Nanobody mutations at the surface of an acylphosphatase

The surface this nanobody covers is formed by a glycine-rich loop, the helix that follows it and several neighboring segments, and it offers exposed backbone, hydrophobic side chains and a charged arginine. The target is an acylphosphatase from Parachlamydiales, possibly one domain of the full protein.

Target sequence: MEHSSQDVYEMHAIVKGEVQGVGFRALTRYQAQGLGLRGTVRNLSDGTVEIYAQGSKQRLEELIQKLKEEALPGQIEEASIEYFPIEQCHDDFRILH

Starting nanobody: EVQLVESGGGVVQPGGSLRLSCAASGSIPSIGAMAWYRQAPGKQRELVALIFSGGNTYSADSVKGRFTISRVNAKDTVYLQMNSLRPEDTALYYCYMEQELYGEDEDYWGQGTLVTVSS

In silico complex, binder last:
Amino acid sequence: MEHSSQDVYEMHAIVKGEVQGVGFRALTRYQAQGLGLRGTVRNLSDGTVEIYAQGSKQRLEELIQKLKEEALPGQIEEASIEYFPIEQCHDDFRILH
Amino acid sequence: EVQLVESGGGVVQPGGSLRLSCAASGSIPSIGAMAWYRQAPGKQRELVALIFSGGNTYSADSVKGRFTISRVNAKDTVYLQMNSLRPEDTALYYCYMEQELYGEDEDYWGQGTLVTVSS
Repeated sequence: MEHSSQDVYEMHAIVKGEVQGVGFRALTRYQAQGLGLRGTVRNLSDGTVEIYAQGSKQRLEELIQKLKEEALPGQIEEASIEYFPIEQCHDDFRILH
Repeated sequence: EVQLVESGGGVVQPGGSLRLSCAASGSIPSIGAMAWYRQAPGKQRELVALIFSGGNTYSADSVKGRFTISRVNAKDTVYLQMNSLRPEDTALYYCYMEQELYGEDEDYWGQGTLVTVSS
């Protein structure tokens, strides 16, 4: 399975909870960069945080786990996660405003 | 407008300690998360420590157990206590403040304070 054994995906996550203005975007960028992931994180008008991250599914799952472990209990109330093929590659992981 | 002013940088020996401080001044519409970043020569700026608006803290793996971020309530002042310093901690250290809510146009950065760890 060499052709697909290292398939990369784009993860789209919508994170709900006490996640805006609390340092969550900075934590996300830090953890994503440490995992070699590329993409973006931004606040949305409904109070959620949107993450686009590109990398192996294992690394993407590790990002979500690290955010849950490093946030305070109850800070992340819900995360809606979908995976897609990458259409356009990012070259860095950025906080968007 | 908000300005962040760092102080406390300097030259220390390996194993030593230093405390950085960052004071916010000007009109601050809301209090958000504050952080310390650092940039070593030839490297990208990286997060060192973060204090969330609720008061909990996070430190990067490379400094965990050695550096502690804290905030003085009622003042927008944040500190970085750096213990057991190593030569690889040599860097320009920046204070950072994240805007609190959707629609804020900018996050704020200080000018930086230099920390040099050498014998």

Residues are numbered sequentially along each chain, not by an antibody scheme. All structures and outcomes here are computed predictions, and binding was never measured. Each step makes one mutation in the best design so far and is judged against that design.

Step 1. Q: What does Y58F do in the nanobody's CDR2? A: It is predicted to be beneficial, and is carried forward. Tyr58 lies against the target's Leu27 and Tyr30 and hydrogen-bonds to Gln31. Phe58 gives up that bond, keeps the packing and also touches the target's Glu70, suggesting that nonpolar contact matters more here than the hydroxyl.

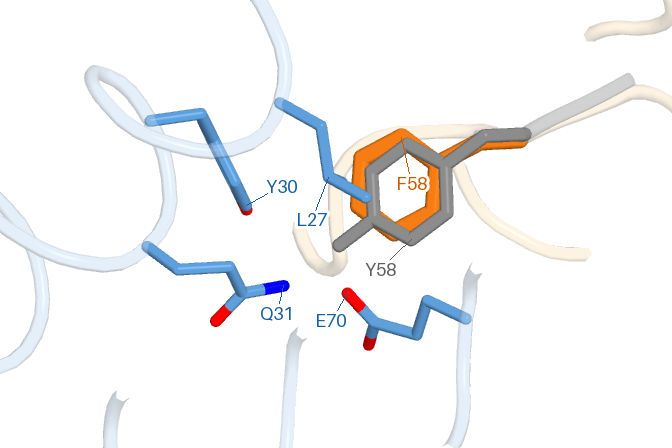
Y58F beside target Leu27, Tyr30, Gln31 and Glu70, with the old side chain gray, the new one orange and target residues blue. Each close-up shows one of several predicted models, with close polar atoms joined by dashes; only those that persist from model to model count as bonds in the text.

Step 2. Q: How does D107E, which lengthens an acidic side chain in CDR3, fare? A: The prediction is neutral, so Asp107 stays. Aspartate forms a salt bridge with the target's Arg25 and a hydrogen bond with His97, whereas glutamate only rests against His97. The binder's Glu98 also loses its bond to the target's Gly23 backbone. These polar contacts may be individually dispensable.

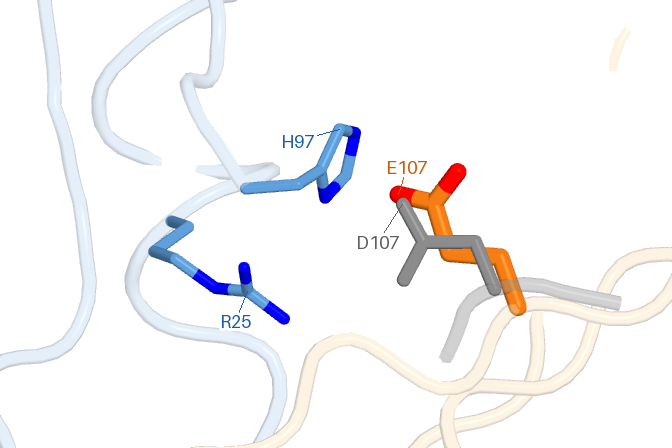
D107E with target Arg25 and His97.

Step 3. Q: What follows from N56W in CDR2? A: By the model, the nanobody is about as likely to bind as before, and Asn56 remains. Asparagine touches the target's Leu72, while tryptophan finds no consistent partner. A large hydrophobic ring seems to offer little unless its position lets it settle on the target.

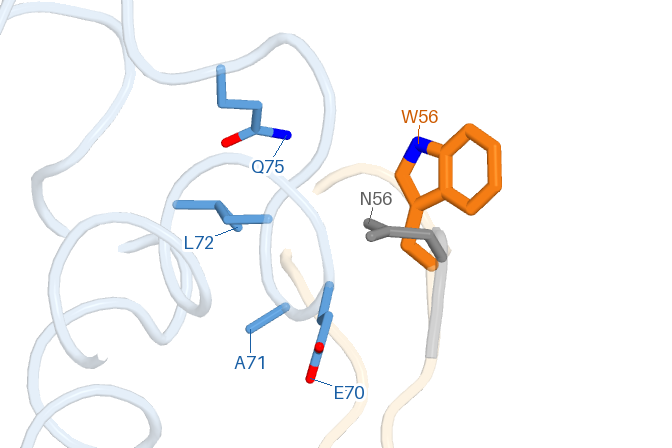
N56W with target Glu70, Ala71, Leu72 and Gln75.

Step 4. Q: What happens with E98W in CDR3? A: It is predicted to destabilize the complex severely and is discarded. Glu98 hydrogen-bonds to the backbone of the target's Gly21 and Gly23 and pairs with the charge of Arg25. With tryptophan, the model cannot place the nanobody reliably. A carboxylate suits backbone amides and arginine, so lost bonds, added bulk or both could be responsible.

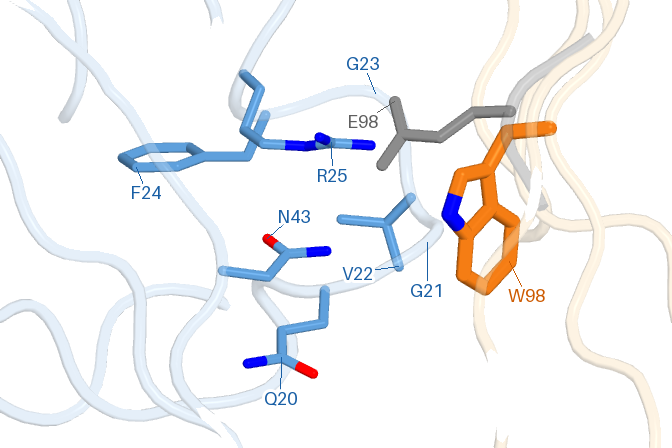
E98W overlaid on the earlier design's pose, with target Gln20 through Arg25 and Asn43.

Step 5. Q: Does G32K in CDR1 make a difference? A: Predicted stability is essentially unchanged, and the mutation is not kept. Lysine, like glycine, only grazes the target's Gly21, and its charge finds no partner. Elsewhere, the binder's Glu100 gains contact with the target's Gln20, while Asp107 stops packing against the target's His97.

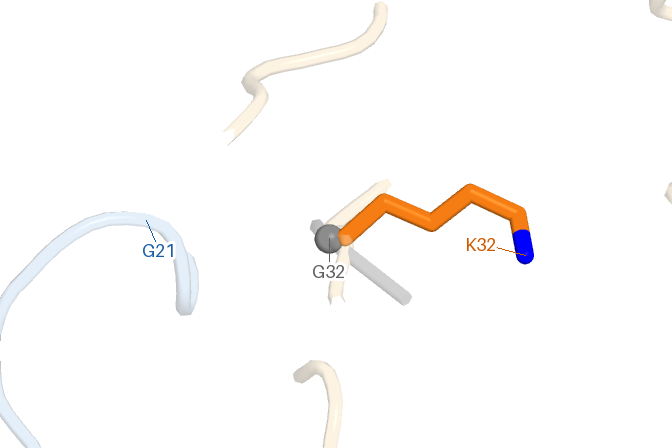
G32K with target Gly21.

Step 6. Q: And G32S, at the same position? A: This is predicted to be neutral too, leaving Gly32 in place. Serine still just brushes the target's Gly21. The binder's Leu50 gains contact with target Leu27, but Glu98 loses its bond to target Gly21, and Asp107 its links to target Arg25 and His97. Position 32 appears peripheral, accepting short and long side chains alike.

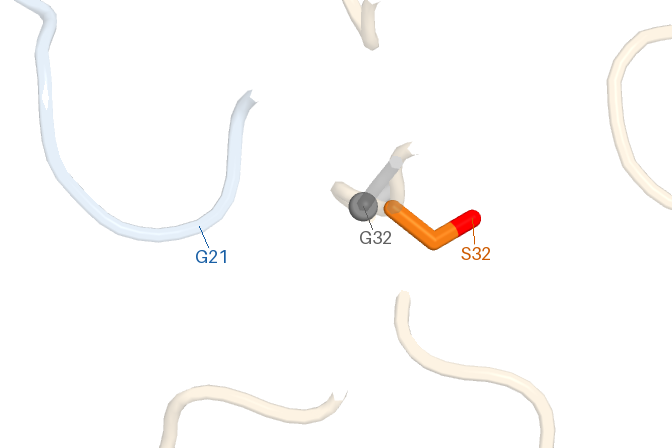
G32S with target Gly21.

Step 7. Q: What comes of replacing a CDR2 ring through F58I? A: The model finds binding about equally likely, so Phe58 is retained. Isoleucine keeps contact with the target's Leu27 and Glu70 but not Tyr30, and the backbone of the binder's Asp105 gains a hydrogen bond to target His97. A sizeable aliphatic group can apparently stand in for the ring.

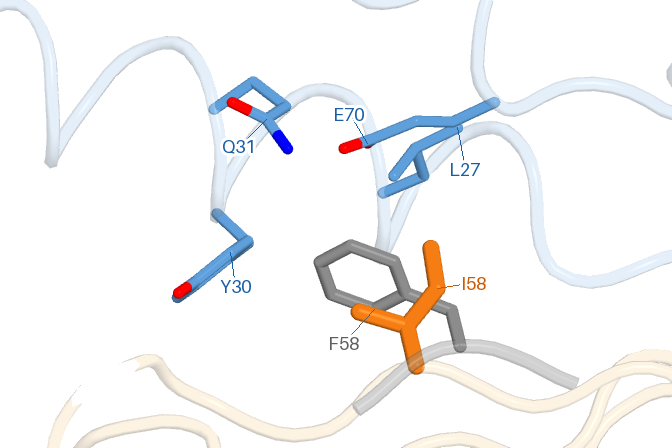
F58I with target Leu27, Tyr30, Gln31 and Glu70.

Step 8. Q: What is the effect of G54W in CDR2? A: It is predicted to stabilize the complex and joins the best design so far. Gly54 hardly reaches the target's Leu72, whereas Trp54 lies against Val22, Leu72 and Gln75. The binder's Leu50 also gains contact with target Leu27, while Glu100 leaves target Gly21. The likely benefit is that the indole covers hydrophobic surface that glycine left open.

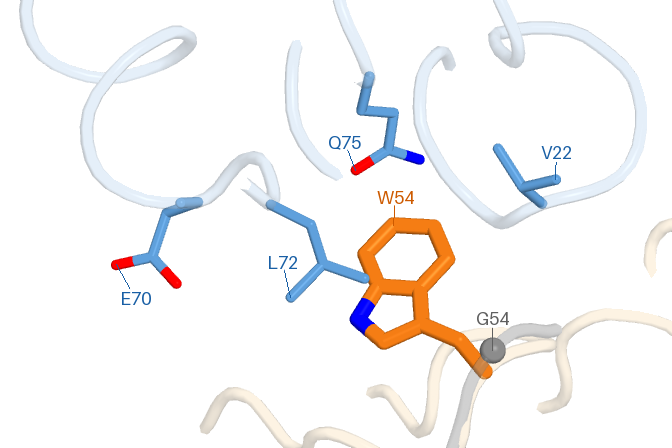
G54W with target Val22, Glu70, Leu72 and Gln75.

Step 9. Q: How does the nanobody respond to F58H? A: It becomes less likely to bind, by the model, and Phe58 stays. Histidine touches the target's Tyr30 but loses Leu27 and Glu70. Its smaller, more polar ring is probably a poorer match for this largely nonpolar patch.

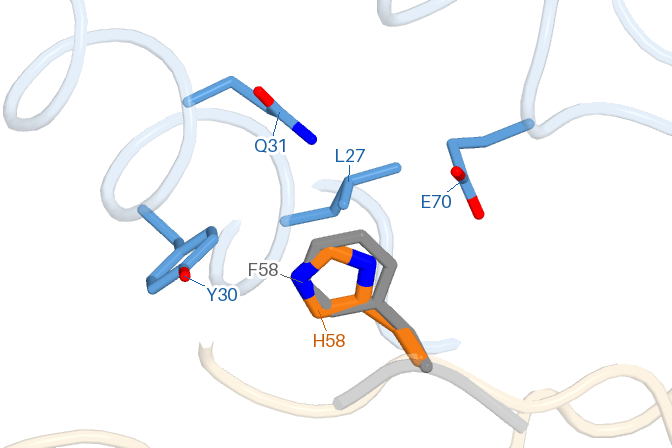
F58H with target Leu27, Tyr30, Gln31 and Glu70.

Step 10. Q: What does F52L do in CDR2? A: The mutation is predicted to be deleterious and is dropped. Leucine touches the target's Gly23 and Leu27, just as phenylalanine does. However, the binder's Ala33 loses contact with target Val22, and framework residues Ala60 and Asp61 part from target Tyr30. The flat ring may help seat the whole nanobody.

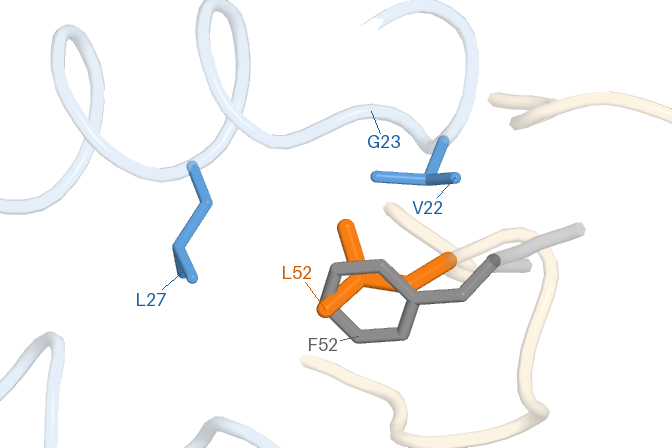
F52L with target Val22, Gly23 and Leu27.

Step 11. Q: Where does F58V leave the design? A: Binding is predicted to be less likely, so valine is not adopted. It only skims the target's Leu27, Tyr30 and Glu70, against which phenylalanine rests firmly. Since isoleucine is tolerated, the shortfall is probably one of reach.

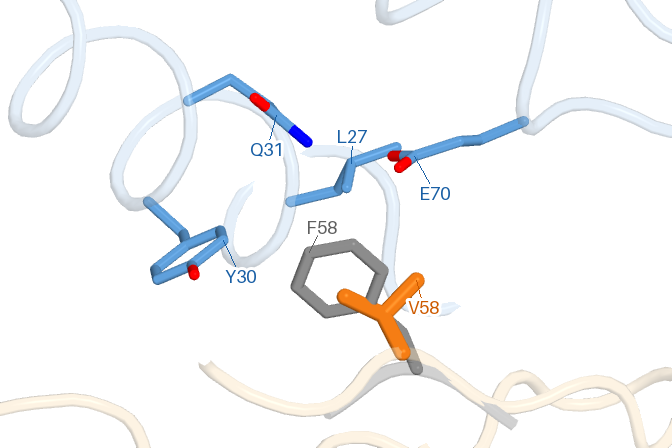
F58V with target Leu27, Tyr30, Gln31 and Glu70.

Step 12. Q: What results from S53I in CDR2? A: The model predicts a less stable complex, and Ser53 remains. Serine touches the target's Val22, and their backbones share a hydrogen bond. Isoleucine keeps the contact but loses the bond. The binder's Glu100 gains target Gly21, while Leu50 loses target Leu27. A branched side chain may crowd this close approach.

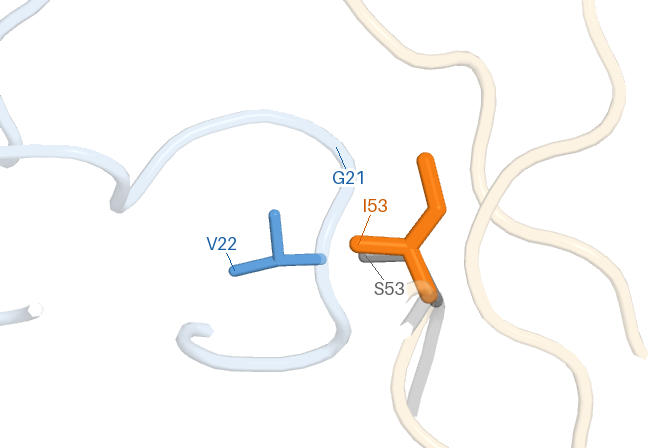
S53I with target Gly21 and Val22.

Step 13. Q: How does S53V compare with serine? A: It is also predicted to be deleterious and is set aside. Valine preserves both the packing and the backbone bond with the target's Val22, and the binder's Asn56 gains contact with target Leu72. The contacts do not explain this outcome, but they show that a broken bond cannot account for both branched variants.

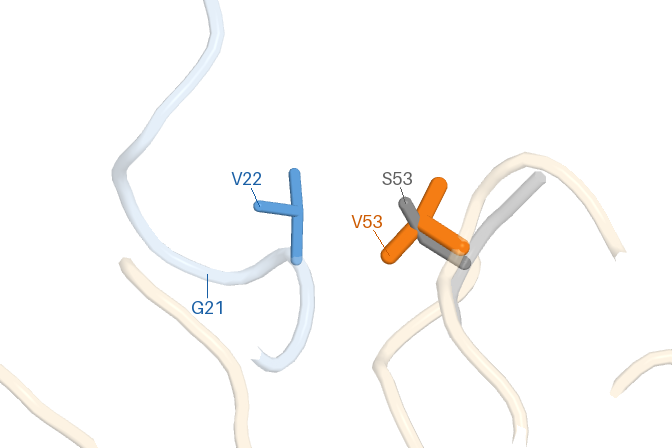
S53V with target Gly21 and Val22.

Step 14. Q: What happens when F58D introduces a charge? A: The nanobody is far less likely to bind, by the model, and the mutation is rejected. Phenylalanine's packing on the target's Leu27, Tyr30 and Glu70 gives way to a complex with no dependable arrangement. Aspartate is short, costly to bury and possibly repelled by Glu70.

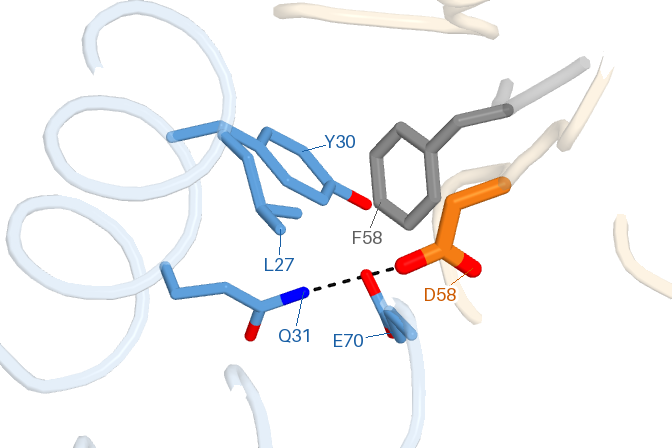
F58D with target Leu27, Tyr30, Gln31 and Glu70.

Step 15. Q: What does removing a side chain through S53G do? A: It is predicted to stabilize the complex greatly and is carried forward. Glycine keeps the backbone bond to the target's Val22, though not serine's packing there. Neighboring Trp54 now reaches the target's Glu18 and Phe24 and hydrogen-bonds to the Glu18 backbone. The binder's Leu50 and Glu98 stop packing on target Leu27 and Arg25, respectively. Glycine's small size and flexibility probably let the tryptophan settle further in, which would also fit the results for isoleucine and valine.

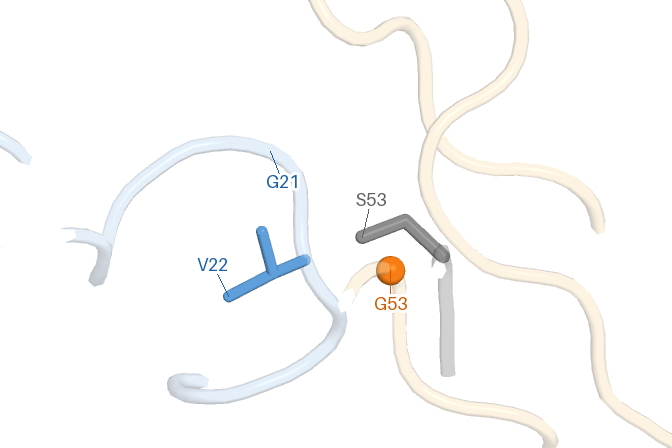
S53G with target Gly21 and Val22.

Step 16. Q: What is the outcome of D105V in CDR3? A: A deleterious effect is predicted, so Asp105 is kept. In this design, aspartate forms a salt bridge with the target's Arg25 and a hydrogen bond with Asn43. Valine instead touches the target's Gln20 and Gly21, and the binder's Phe52 loses contact with target Glu70. Nonpolar packing seems a poor substitute for charge pairing here.

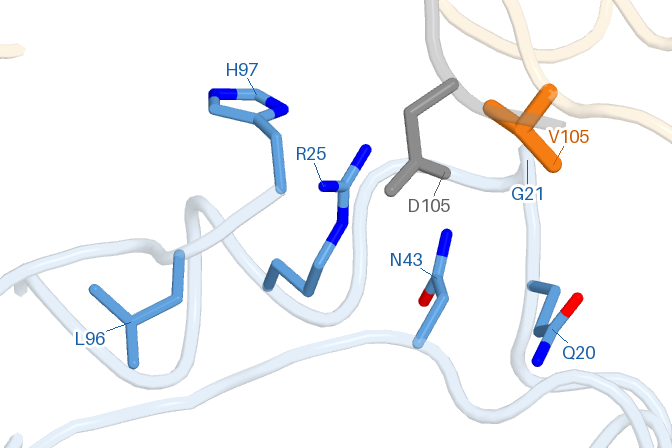
D105V with target Gln20, Gly21, Arg25, Asn43, Leu96 and His97.

The best design overall comes from step 15 and combines Y58F, G54W and S53G. By the model, it is far more likely to bind than the starting nanobody, and its interface is predicted with confidence.

Final nanobody: EVQLVESGGGVVQPGGSLRLSCAASGSIPSIGAMAWYRQAPGKQRELVALIFGWGNTFSADSVKGRFTISRVNAKDTVYLQMNSLRPEDTALYYCYMEQELYGEDEDYWGQGTLVTVSS

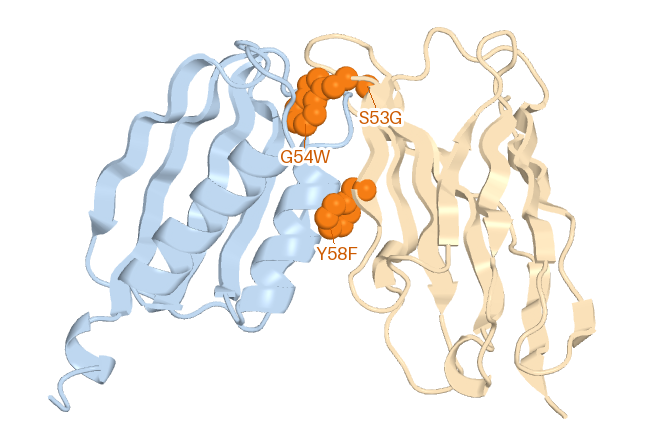
The final complex, with the target pale blue, the binder pale orange and the side chains that differ from the start as orange spheres.

Against this target, the predictions favor a hydrophobic CDR2 paired with an acidic CDR3. Binder position 58 calls for a sizeable nonpolar side chain, phenylalanine or isoleucine, over the target's Leu27, and Phe52 is preferred to leucine beside it. Trp54 covers the patch around the target's Val22, Phe24 and Leu72, and does best with glycine at position 53. In CDR3, Glu98 and Asp105 supply carboxylates to the target's Arg25, with Glu98 also holding the backbone of the glycine-rich loop. The mutations tried at binder positions 32, 56 and 107 make little predicted difference. The model disfavors short or charged residues and histidine at 58, branched residues at 53, and hydrophobic replacements for the acids at 98 and 105.